A computed minibinder for the helical site of a bacterial carboxymuconolactone decarboxylase-like protein

The most distinctive residue of this site is a tryptophan, set in a helix among charged neighbors. Greasy side chains lie to one side of it, and a scatter of lysines and arginines runs out to the other. The target was a carboxymuconolactone decarboxylase-like domain-containing protein from Bacteria, and the binder was a helical minibinder of 66 residues. The structures were computed, and each reported change in binding reflects how a structure prediction model judged that variant's interface, not a measurement.

Target sequence: MNKELPEFLREVIKKYPGLWESYEDLGKAVGSVKGLDERCQRLVKLGIAIGSRMEGAVHSHTRKCKKAGISDDAIYHCALLGVTTIGWPSAIAALSWINDILKGFQAPKRGK
Starting binder sequence: SSPILKSLESILDLLEQLNFSGEEIADFFKEDLDKDELTEVIEFMKEEYSDDDNFQEAVEILEELI

Predicted complex (target, then binder):
Amino acid sequence: MNKELPEFLREVIKKYPGLWESYEDLGKAVGSVKGLDERCQRLVKLGIAIGSRMEGAVHSHTRKCKKAGISDDAIYHCALLGVTTIGWPSAIAALSWINDILKGFQAPKRGK
Amino acid sequence: SSPILKSLESILDLLEQLNFSGEEIADFFKEDLDKDELTEVIEFMKEEYSDDDNFQEAVEILEELI
């Protein structure tokens, strides 16, 4: 019997817990590398998420930026910087995904 | 303790990055956790994801199970 994606993911994590733990440790090690302070690391990771064009990743990194005390204006600015790097369509999509979290812009109601 | 609870923060981050709906998030947690463990997950989601519609939908679904 085929499993839905959430159940499948749960089974994968249960089967390979050591890999998951190692992934978490790698993340801590990467964050500890000297070079960028926490604010810069958050903004760079948000920029990477925007460039990858993954809605969920943009949501996640927007939340982390906001929890780190980064201003809403700076977070929106990360998407706007994408206009000349990844193009208007992708930058507007990222801006929309950031706005899903920050809610600083009113979205018009969808018409049919 | 469940391996899911040992890595709860990073697992929730993955579910967000995969853009799971509230129903999918709830489906991830509805098995293999006892009532106390599930309560811990719900409380963490309420505290850390209070502004996320998908996670709050998942909270509503999971609260009906405890």

The tryptophan is the target's W20. In the starting design, the binder's first helix lay across it: I11 and L14 packed against it, and S10 hydrogen-bonded to it and to the target's E24. Further along that helix, D13 and E16 paired with the target's K64 and R63. The loop residue F20 and the second-helix residue F28 filled a greasy patch formed by the target's P6 and L9, with L5 beside F20 and I13 beside F28. D32 paired with the target's R10 and K14. At the far edge, E48 and D52 paired with the target's K67 and R63. Each trial below made two substitutions in the running best, which at first was this starting design.

Trial 1 combined E16→K and E24→A. Binder E16, late in the first helix, packed on the target's H59 and S60 and formed a salt bridge with its R63. Binder E24, in the second helix, packed on the target's P6. The E16→K, E24→A variant's binding to the target was predicted to underperform the running best by a wide margin. The model could not place either new side chain with confidence, so there were no new contacts to read. A likely contributor was charge, since K16 would bring a positive group towards the target's R63. The starting design stayed the running best.

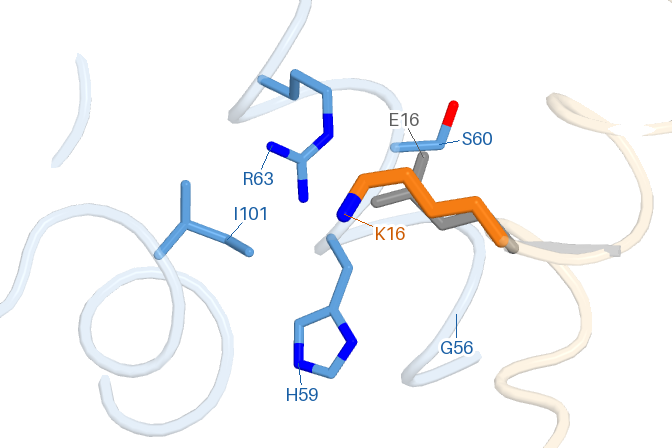
E16→K, with the variant laid onto the earlier design's pose, near the target's G56, H59, S60, R63 and I101; the old side chain is gray, the new one orange and the target's residues blue. These views use one predicted model apiece and draw its polar contacts as dashes; the text follows the consensus of the predictions, so the two can differ.

Trial 2 combined I11→L and E16→R. I11 sat mid-helix against the target's I13 and W20, and E16 held the contacts just described. My guess, going by the model, is that I11→L with E16→R strongly weakens binding. Again no trustworthy placement emerged. I11→L was a mild change between two greasy residues of similar size, whereas R16 would again set positive charge against the target's R63. That makes charge the likelier problem, though the pair was never separated. The running best was unchanged.

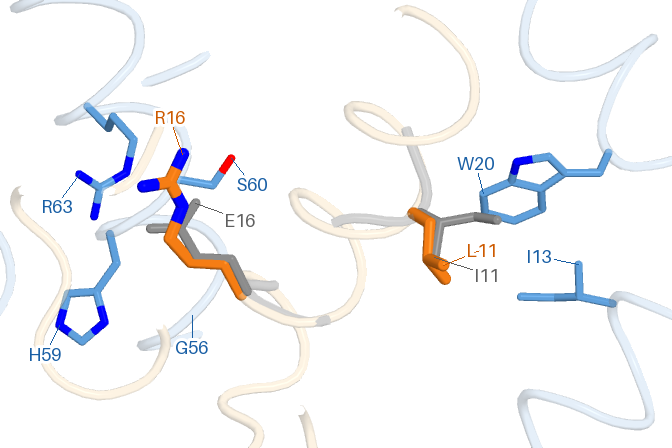
I11→L and E16→R, with the variant laid onto the earlier design's pose, near the target's I13, W20, G56, H59, S60 and R63.

Trial 3 combined P3→F and E24→M. P3, at the start of the first helix, only grazed the target's P17, while E24 packed on the target's P6. Once the P3→F, E24→M variant is considered, binding of the binder to the target is expected to increase relative to the running best. F3 packed on the target's I13, P17, W20 and E21, and M24 packed on its L5 and P6. Q17 lost its packing on the target's G56. The likely reason is that two greasy side chains now covered greasy surface, though the trial cannot divide the credit between them. This variant became the running best.

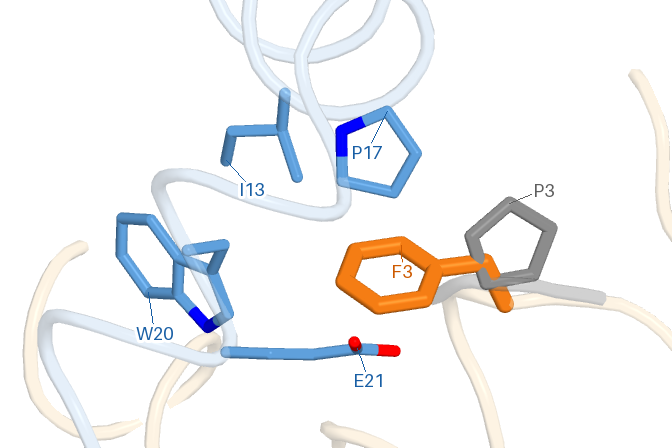
P3→F beside the target's I13, P17, W20 and E21.

Trial 4 combined E48→D and D52→E. Both residues sat at the far edge, E48 in a salt bridge with the target's K67 and D52 in one with its R63. With E48→D and D52→E, the predicted hold of the binder on the target was about unchanged. Both salt bridges survived, and E52 also packed on the target's I101. D13 gained a salt bridge and Y49 a hydrogen bond, both with the target's R63, and Q17 packed on its G56 again. Each swap kept its acid and altered only the length, which probably explains the small effect. The substitutions were not carried forward.

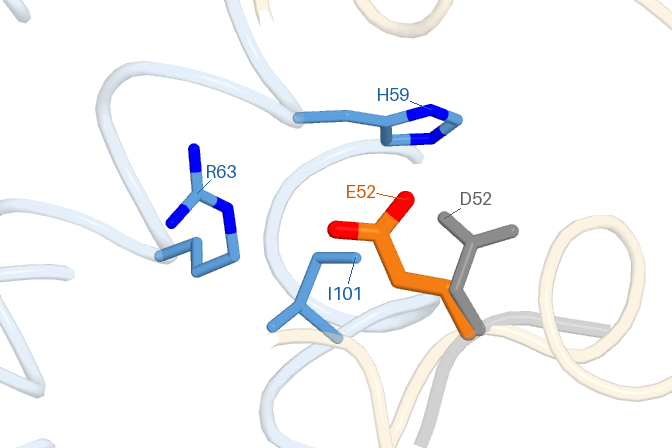
D52→E beside the target's H59, R63 and I101.

Trial 5 combined L14→F and D52→S. L14 packed on the target's L9 and W20 from the first helix, and D52 paired with its R63. The L14→F, D52→S variant's binding to the target was predicted to outperform the running best. F14 packed on the same two residues, while S52 kept only a slight touch on the target's R63. E23 picked up a salt bridge with the target's K3. A broader aromatic face against W20 may have helped, and losing the acid at position 52 was evidently affordable in this pairing. Both substitutions were carried forward.

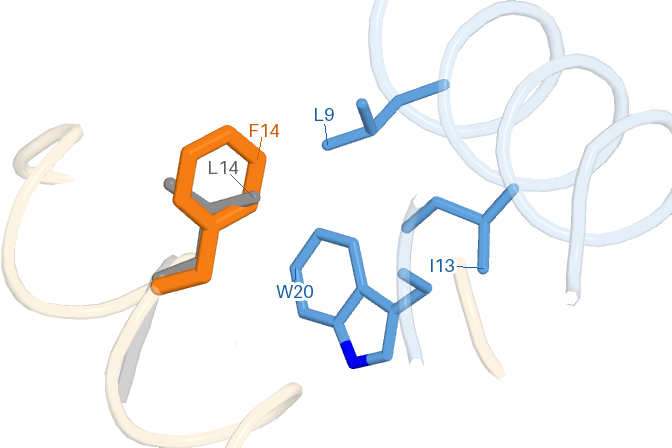
L14→F beside the target's L9, I13 and W20.

Trial 6 combined S7→K and D51→N. S7, in the first helix, hydrogen-bonded to the target's E24, and the backbone of D51, in the loop, hydrogen-bonded to its K103. My guess, again from the model, is that S7→K with D51→N strengthens binding. K7 packed on the target's W20, E21 and E24 and formed salt bridges with both of those acids. N51 hydrogen-bonded to the target's R63, and D32 added packing on its R10. E23 lost its salt bridge with the target's K3, and M24 its packing on M1. A positive side chain between two acids is a plausible source of the gain, but N51 came with it. This variant became the running best.

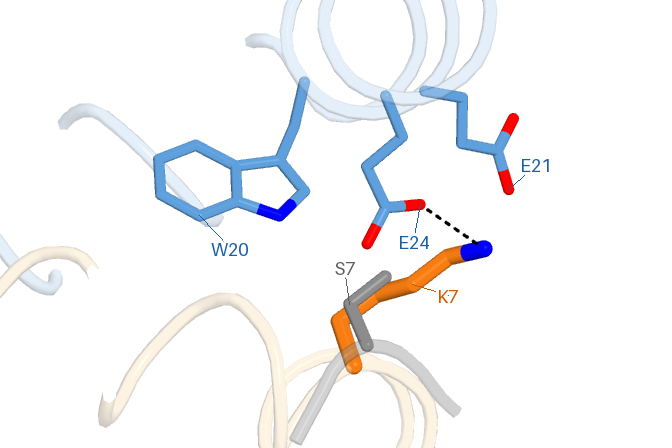
S7→K beside the target's W20, E21 and E24.

Trial 7 combined K7→A and F14→P, altering two first-helix residues that both touched the target's W20. K7 also paired with its E21 and E24, and F14 also packed on its L9. Once the K7→A, F14→P variant is considered, binding is expected to decrease sharply relative to the running best. The model offered no reliable placement for either residue. Proline fits poorly inside a helix, so F14→P may have disturbed the binder itself, while A7 gave up the positive charge. Neither substitution was kept.

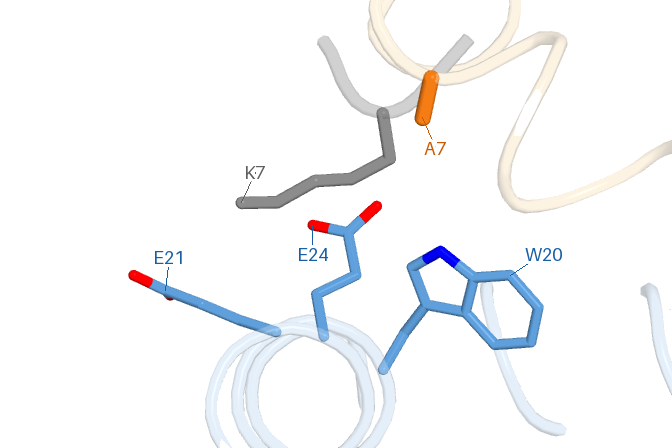
K7→A beside the target's W20, E21 and E24.

Trial 8 combined E16→V and F20→Y. E16 packed on the target's H59 and S60 and paired with its R63, and F20 packed on its L5, P6 and L9 from the loop after the first helix. With E16→V and F20→Y, the predicted hold of the binder on the target loosened. V16 still packed on H59 and S60 but had no charge to offer R63. Y20 kept P6 and L9, lost its packing on L5, and hydrogen-bonded to the backbone of the target's E4. E9 gained a salt bridge with the target's K67, while S10, Q17 and N19 lost packing on its E24, S60 and G56. Adding a polar group within a greasy patch probably cost something, as may the missing acid. The running best stood.

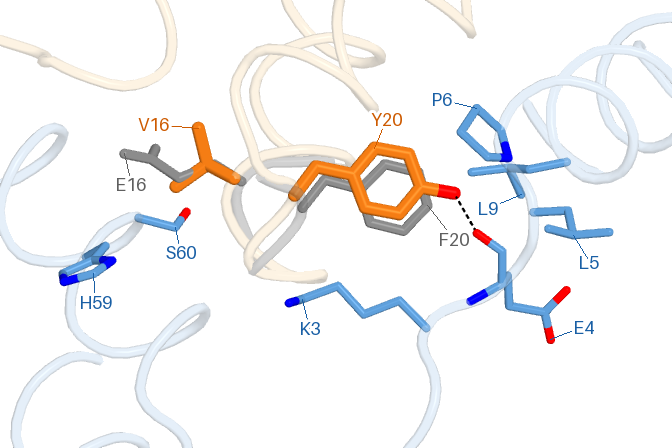
E16→V and F20→Y near the target's K3, E4, L5, P6, L9, H59 and S60.

Trial 9 combined L15→Y and E23→M. L15 had a slight contact with the target's L9, and E23 a slight one with its K3. The L15→Y, E23→M variant's binding to the target was predicted to underperform the running best by far. Y15 packed on L9, but M23 had no lasting contact. Elsewhere, I4 lost its packing on the target's K14, K7 its salt bridge with E21, and D32 its packing on R10. The bulk of tyrosine may have disturbed the fit around it, but the contacts alone do not account for so large a drop. Nothing was carried forward.

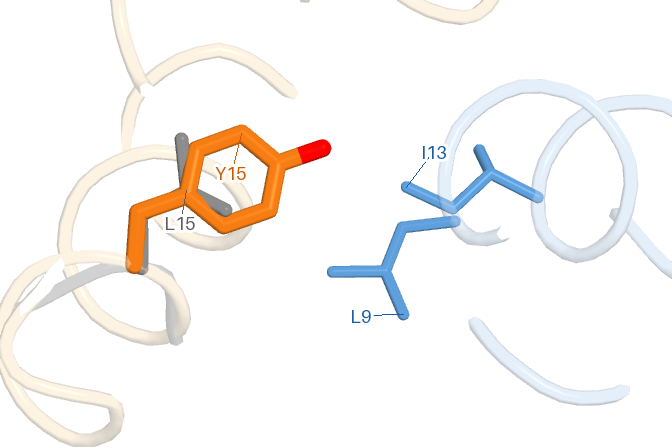
L15→Y beside the target's L9 and I13.

Trial 10 combined I4→V and D32→N. I4, near the start of the first helix, packed on the target's K14. D32, in the loop after the second helix, formed salt bridges with the target's R10 and K14, although it also sat near the like charge of its E11. My guess from the prediction is that I4→V with D32→N weakens binding. V4 had no steady contact, and N32 packed on R10 without a salt bridge. K7 lost its salt bridge with the target's E21, and F28 its backbone hydrogen bond to R10. M24, E31 and N51 gained contacts with the target's M1, R10 and the backbone of I101. Loss of the negative charge facing R10 and K14 is the simplest explanation, with the shorter V4 a possible partner. The running best held.

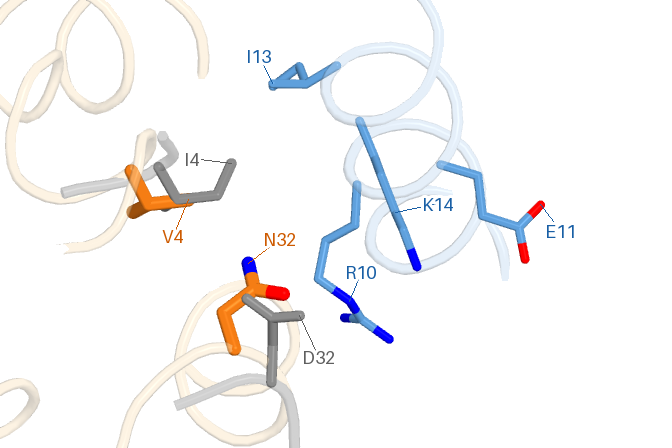
I4→V and D32→N near the target's R10, E11, I13 and K14.

Trial 11 combined F20→N and F28→V, altering both aromatics on the greasy patch. F20 packed on the target's L5, P6 and L9. F28 packed on its P6, L9, R10 and I13, and its backbone hydrogen-bonded to R10. Once the F20→N, F28→V variant is considered, binding is expected to fall far below the running best. No dependable placement was found for either residue. N20 is polar and V28 smaller, so the patch probably lost much of its greasy cover. The running best did not change.

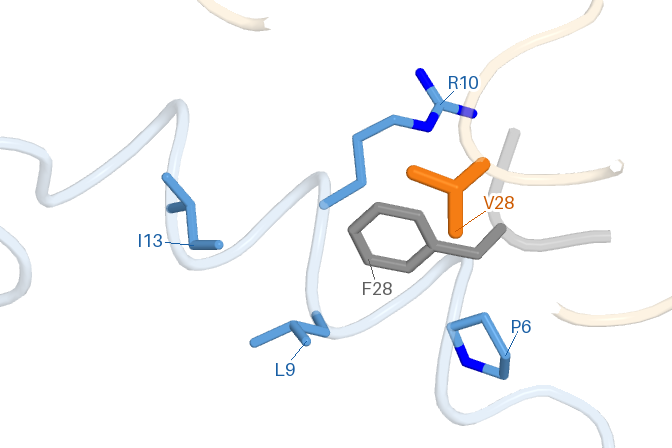
F28→V beside the target's P6, L9, R10 and I13.

Trial 12 combined K7→N and D13→W. K7 packed on the target's W20, E21 and E24 and paired with the two acids, while D13 hydrogen-bonded to its S60 and paired with its K64. With K7→N and D13→W, the modelled hold of the binder on the target loosened greatly. The new side chains could not be placed with any confidence. Both substitutions removed a charge that had faced its opposite, and W13 was also much bulkier, so either could have done the damage. Both were dropped.

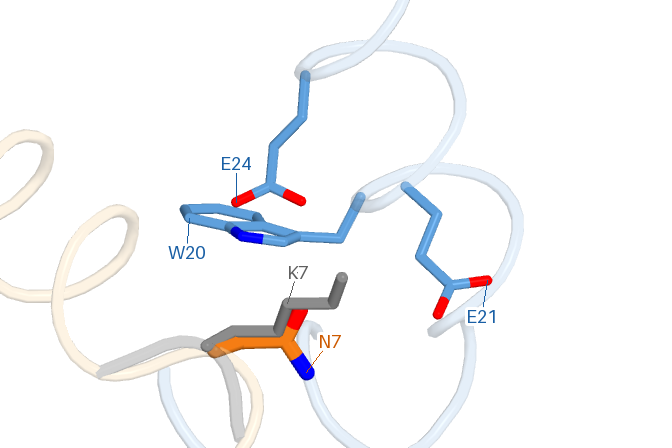
K7→N, with the variant laid onto the earlier design's pose, near the target's W20, E21 and E24.

Trial 13 combined F14→L and N51→D, returning both positions to their starting residues. F14 packed on the target's L9 and W20, and N51 hydrogen-bonded to its R63. The F14→L, N51→D variant's binding to the target was predicted to underperform the running best. L14 touched the same two residues, and D51 formed a salt bridge with R63 plus a backbone hydrogen bond to K103. I11 gained packing on the target's I13, but K7 lost its salt bridge with E21 and D32 its packing on R10. The smaller, non-aromatic L14 may have covered W20 less well. The added salt bridge evidently did not make up the difference. The running best remained.

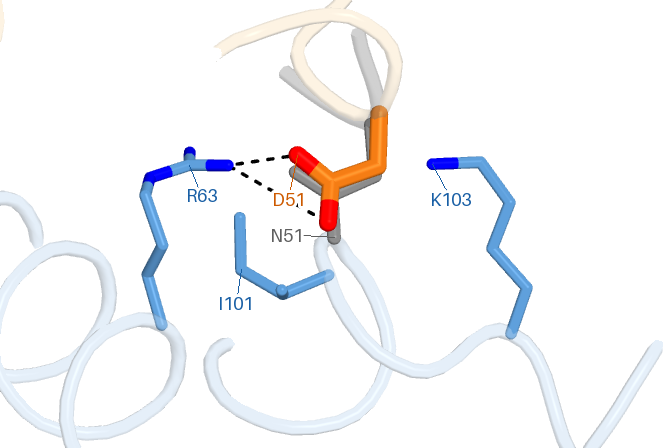
N51→D beside the target's R63, I101 and K103.

Trial 14 combined L15→V and E16→Q. L15 touched the target's L9 only slightly, while E16 packed on its H59 and S60 and paired with its R63. My guess, following the model, is that L15→V with E16→Q leaves binding about unchanged. V15 kept the slight touch, and Q16 kept its packing but lost the salt bridge. I11, E31 and the backbone of E48 gained contacts with the target's I13, R10 and R63, while I4 and D32 lost packing on its K14 and R10. Q16 is close to glutamate in size and still polar, which may be why the lost charge mattered little here. The substitutions were not adopted.

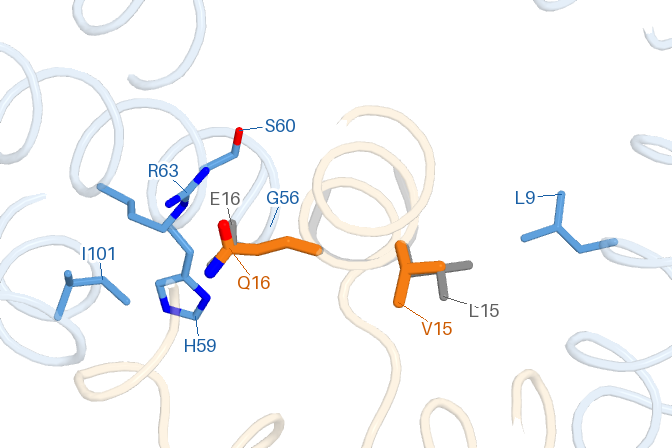
L15→V and E16→Q near the target's L9, G56, H59, S60, R63 and I101.

Trial 15 combined F28→T and S52→A. F28 packed on the target's P6, L9, R10 and I13 and made its backbone hydrogen bond to R10, while S52 had a slight contact with R63. Once the F28→T, S52→A variant is considered, binding is expected to decrease greatly relative to the running best. T28 only brushed P6 and R10, and A52 kept its slight touch. I11 gained packing on the target's I13, but I4 lost K14, and K7 lost its packing on W20 and its salt bridge with E21. The smaller, more polar T28 probably left the greasy patch exposed. The running best stood.

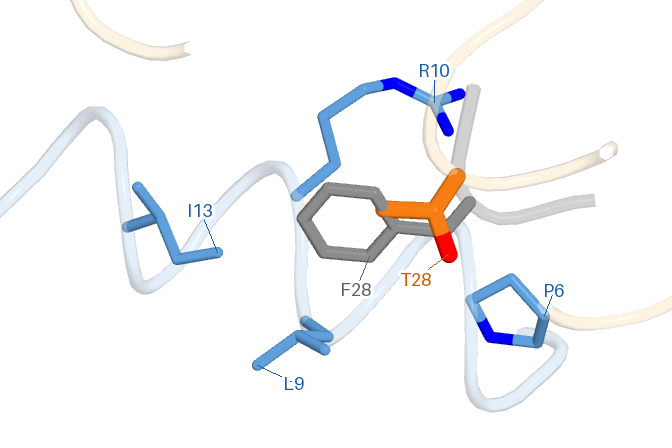
F28→T beside the target's P6, L9, R10 and I13.

Trial 16 combined F14→L and Q17→H. F14 packed on the target's L9 and W20, and Q17, near the end of the first helix, packed on its S60. With F14→L and Q17→H, the predicted hold of the binder on the target loosened. L14 kept both contacts, and H17 packed on the target's A57 as well as S60. I11 gained packing on its I13, while I4 and D32 lost theirs on K14 and R10. Loss of the aromatic ring at position 14 is again a plausible cause, but the contacts do not settle it. Neither substitution was kept.

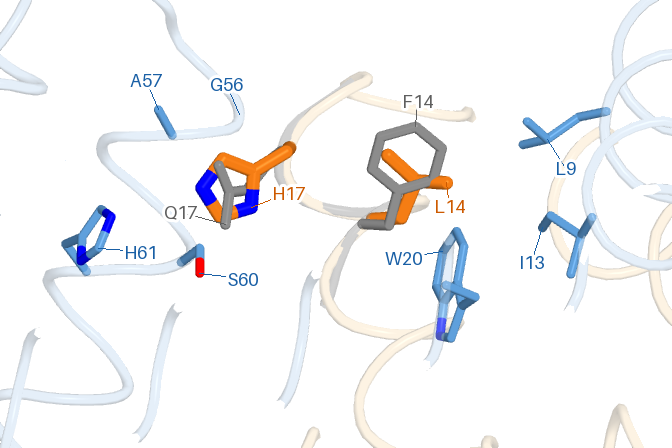
F14→L and Q17→H near the target's L9, I13, W20, G56, A57, S60 and H61.

Trial 17 combined F20→Y and D32→S. F20 packed on the target's L5, P6 and L9, and D32 paired with its R10 and K14. The F20→Y, D32→S variant's binding to the target was predicted to underperform the running best. Y20 kept P6 and L9 and hydrogen-bonded to the backbone of L5, while S32 barely reached R10. E31 gained packing on R10, but I4 lost K14 and F28 lost P6. The missing negative charge at position 32 is a likely cause, with the tyrosine's polar group perhaps adding to it. The running best was kept.

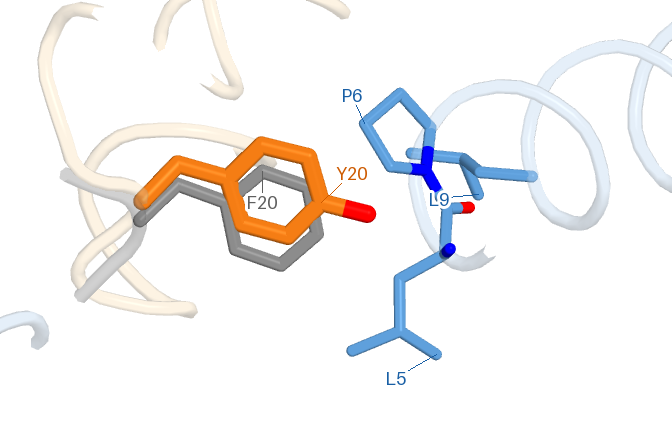
F20→Y beside the target's L5, P6 and L9.

The overall best was therefore the variant from trial 6, which carried P3→F, S7→K, L14→F, E24→M, D51→N and D52→S. Its binding was predicted to be far better than that of the starting design, and the model was confident in its interface.

Final binder sequence: SSFILKKLESILDFLEQLNFSGEMIADFFKEDLDKDELTEVIEFMKEEYSNSDNFQEAVEILEELI

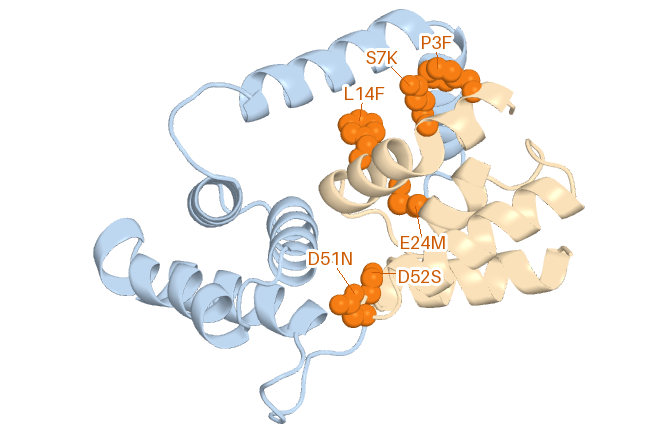
The whole final complex, with the target in pale blue, the binder in pale orange and the side chains that differ from the start shown as orange spheres.

What this target wants from a binder, as far as the predictions show, is greasy cover at its center and well-matched charge around it. For W20 and its neighbors, they favor aromatics at binder positions 3 and 14. F14 was in the better variant each time it was compared with L14, though always alongside another substitution. For the patch around L5, P6 and L9, they favor phenylalanine at positions 20 and 28 and a greasy residue such as methionine at 24. Tyrosine at 20 appeared only in weaker pairs, and the smaller V28 and T28 only in much weaker ones.

Charge should answer charge. The predictions favor lysine at position 7, facing the target's E21 and E24, and acids at positions 13 and 32, facing K64 and, for D32, R10 and K14. At position 16, near R63, glutamate is the safe choice and glutamine looked tolerable, but lysine and arginine are best avoided. At the far edge, either acid served at position 48, while position 52 did not need one. Asparagine at 51 was in the better variant both times it met aspartate, for reasons the contacts leave unclear. Proline within the first helix and extra bulk at positions 13 and 15 are also poor bets. Because substitutions always came in pairs, testing them singly would be the most useful next step.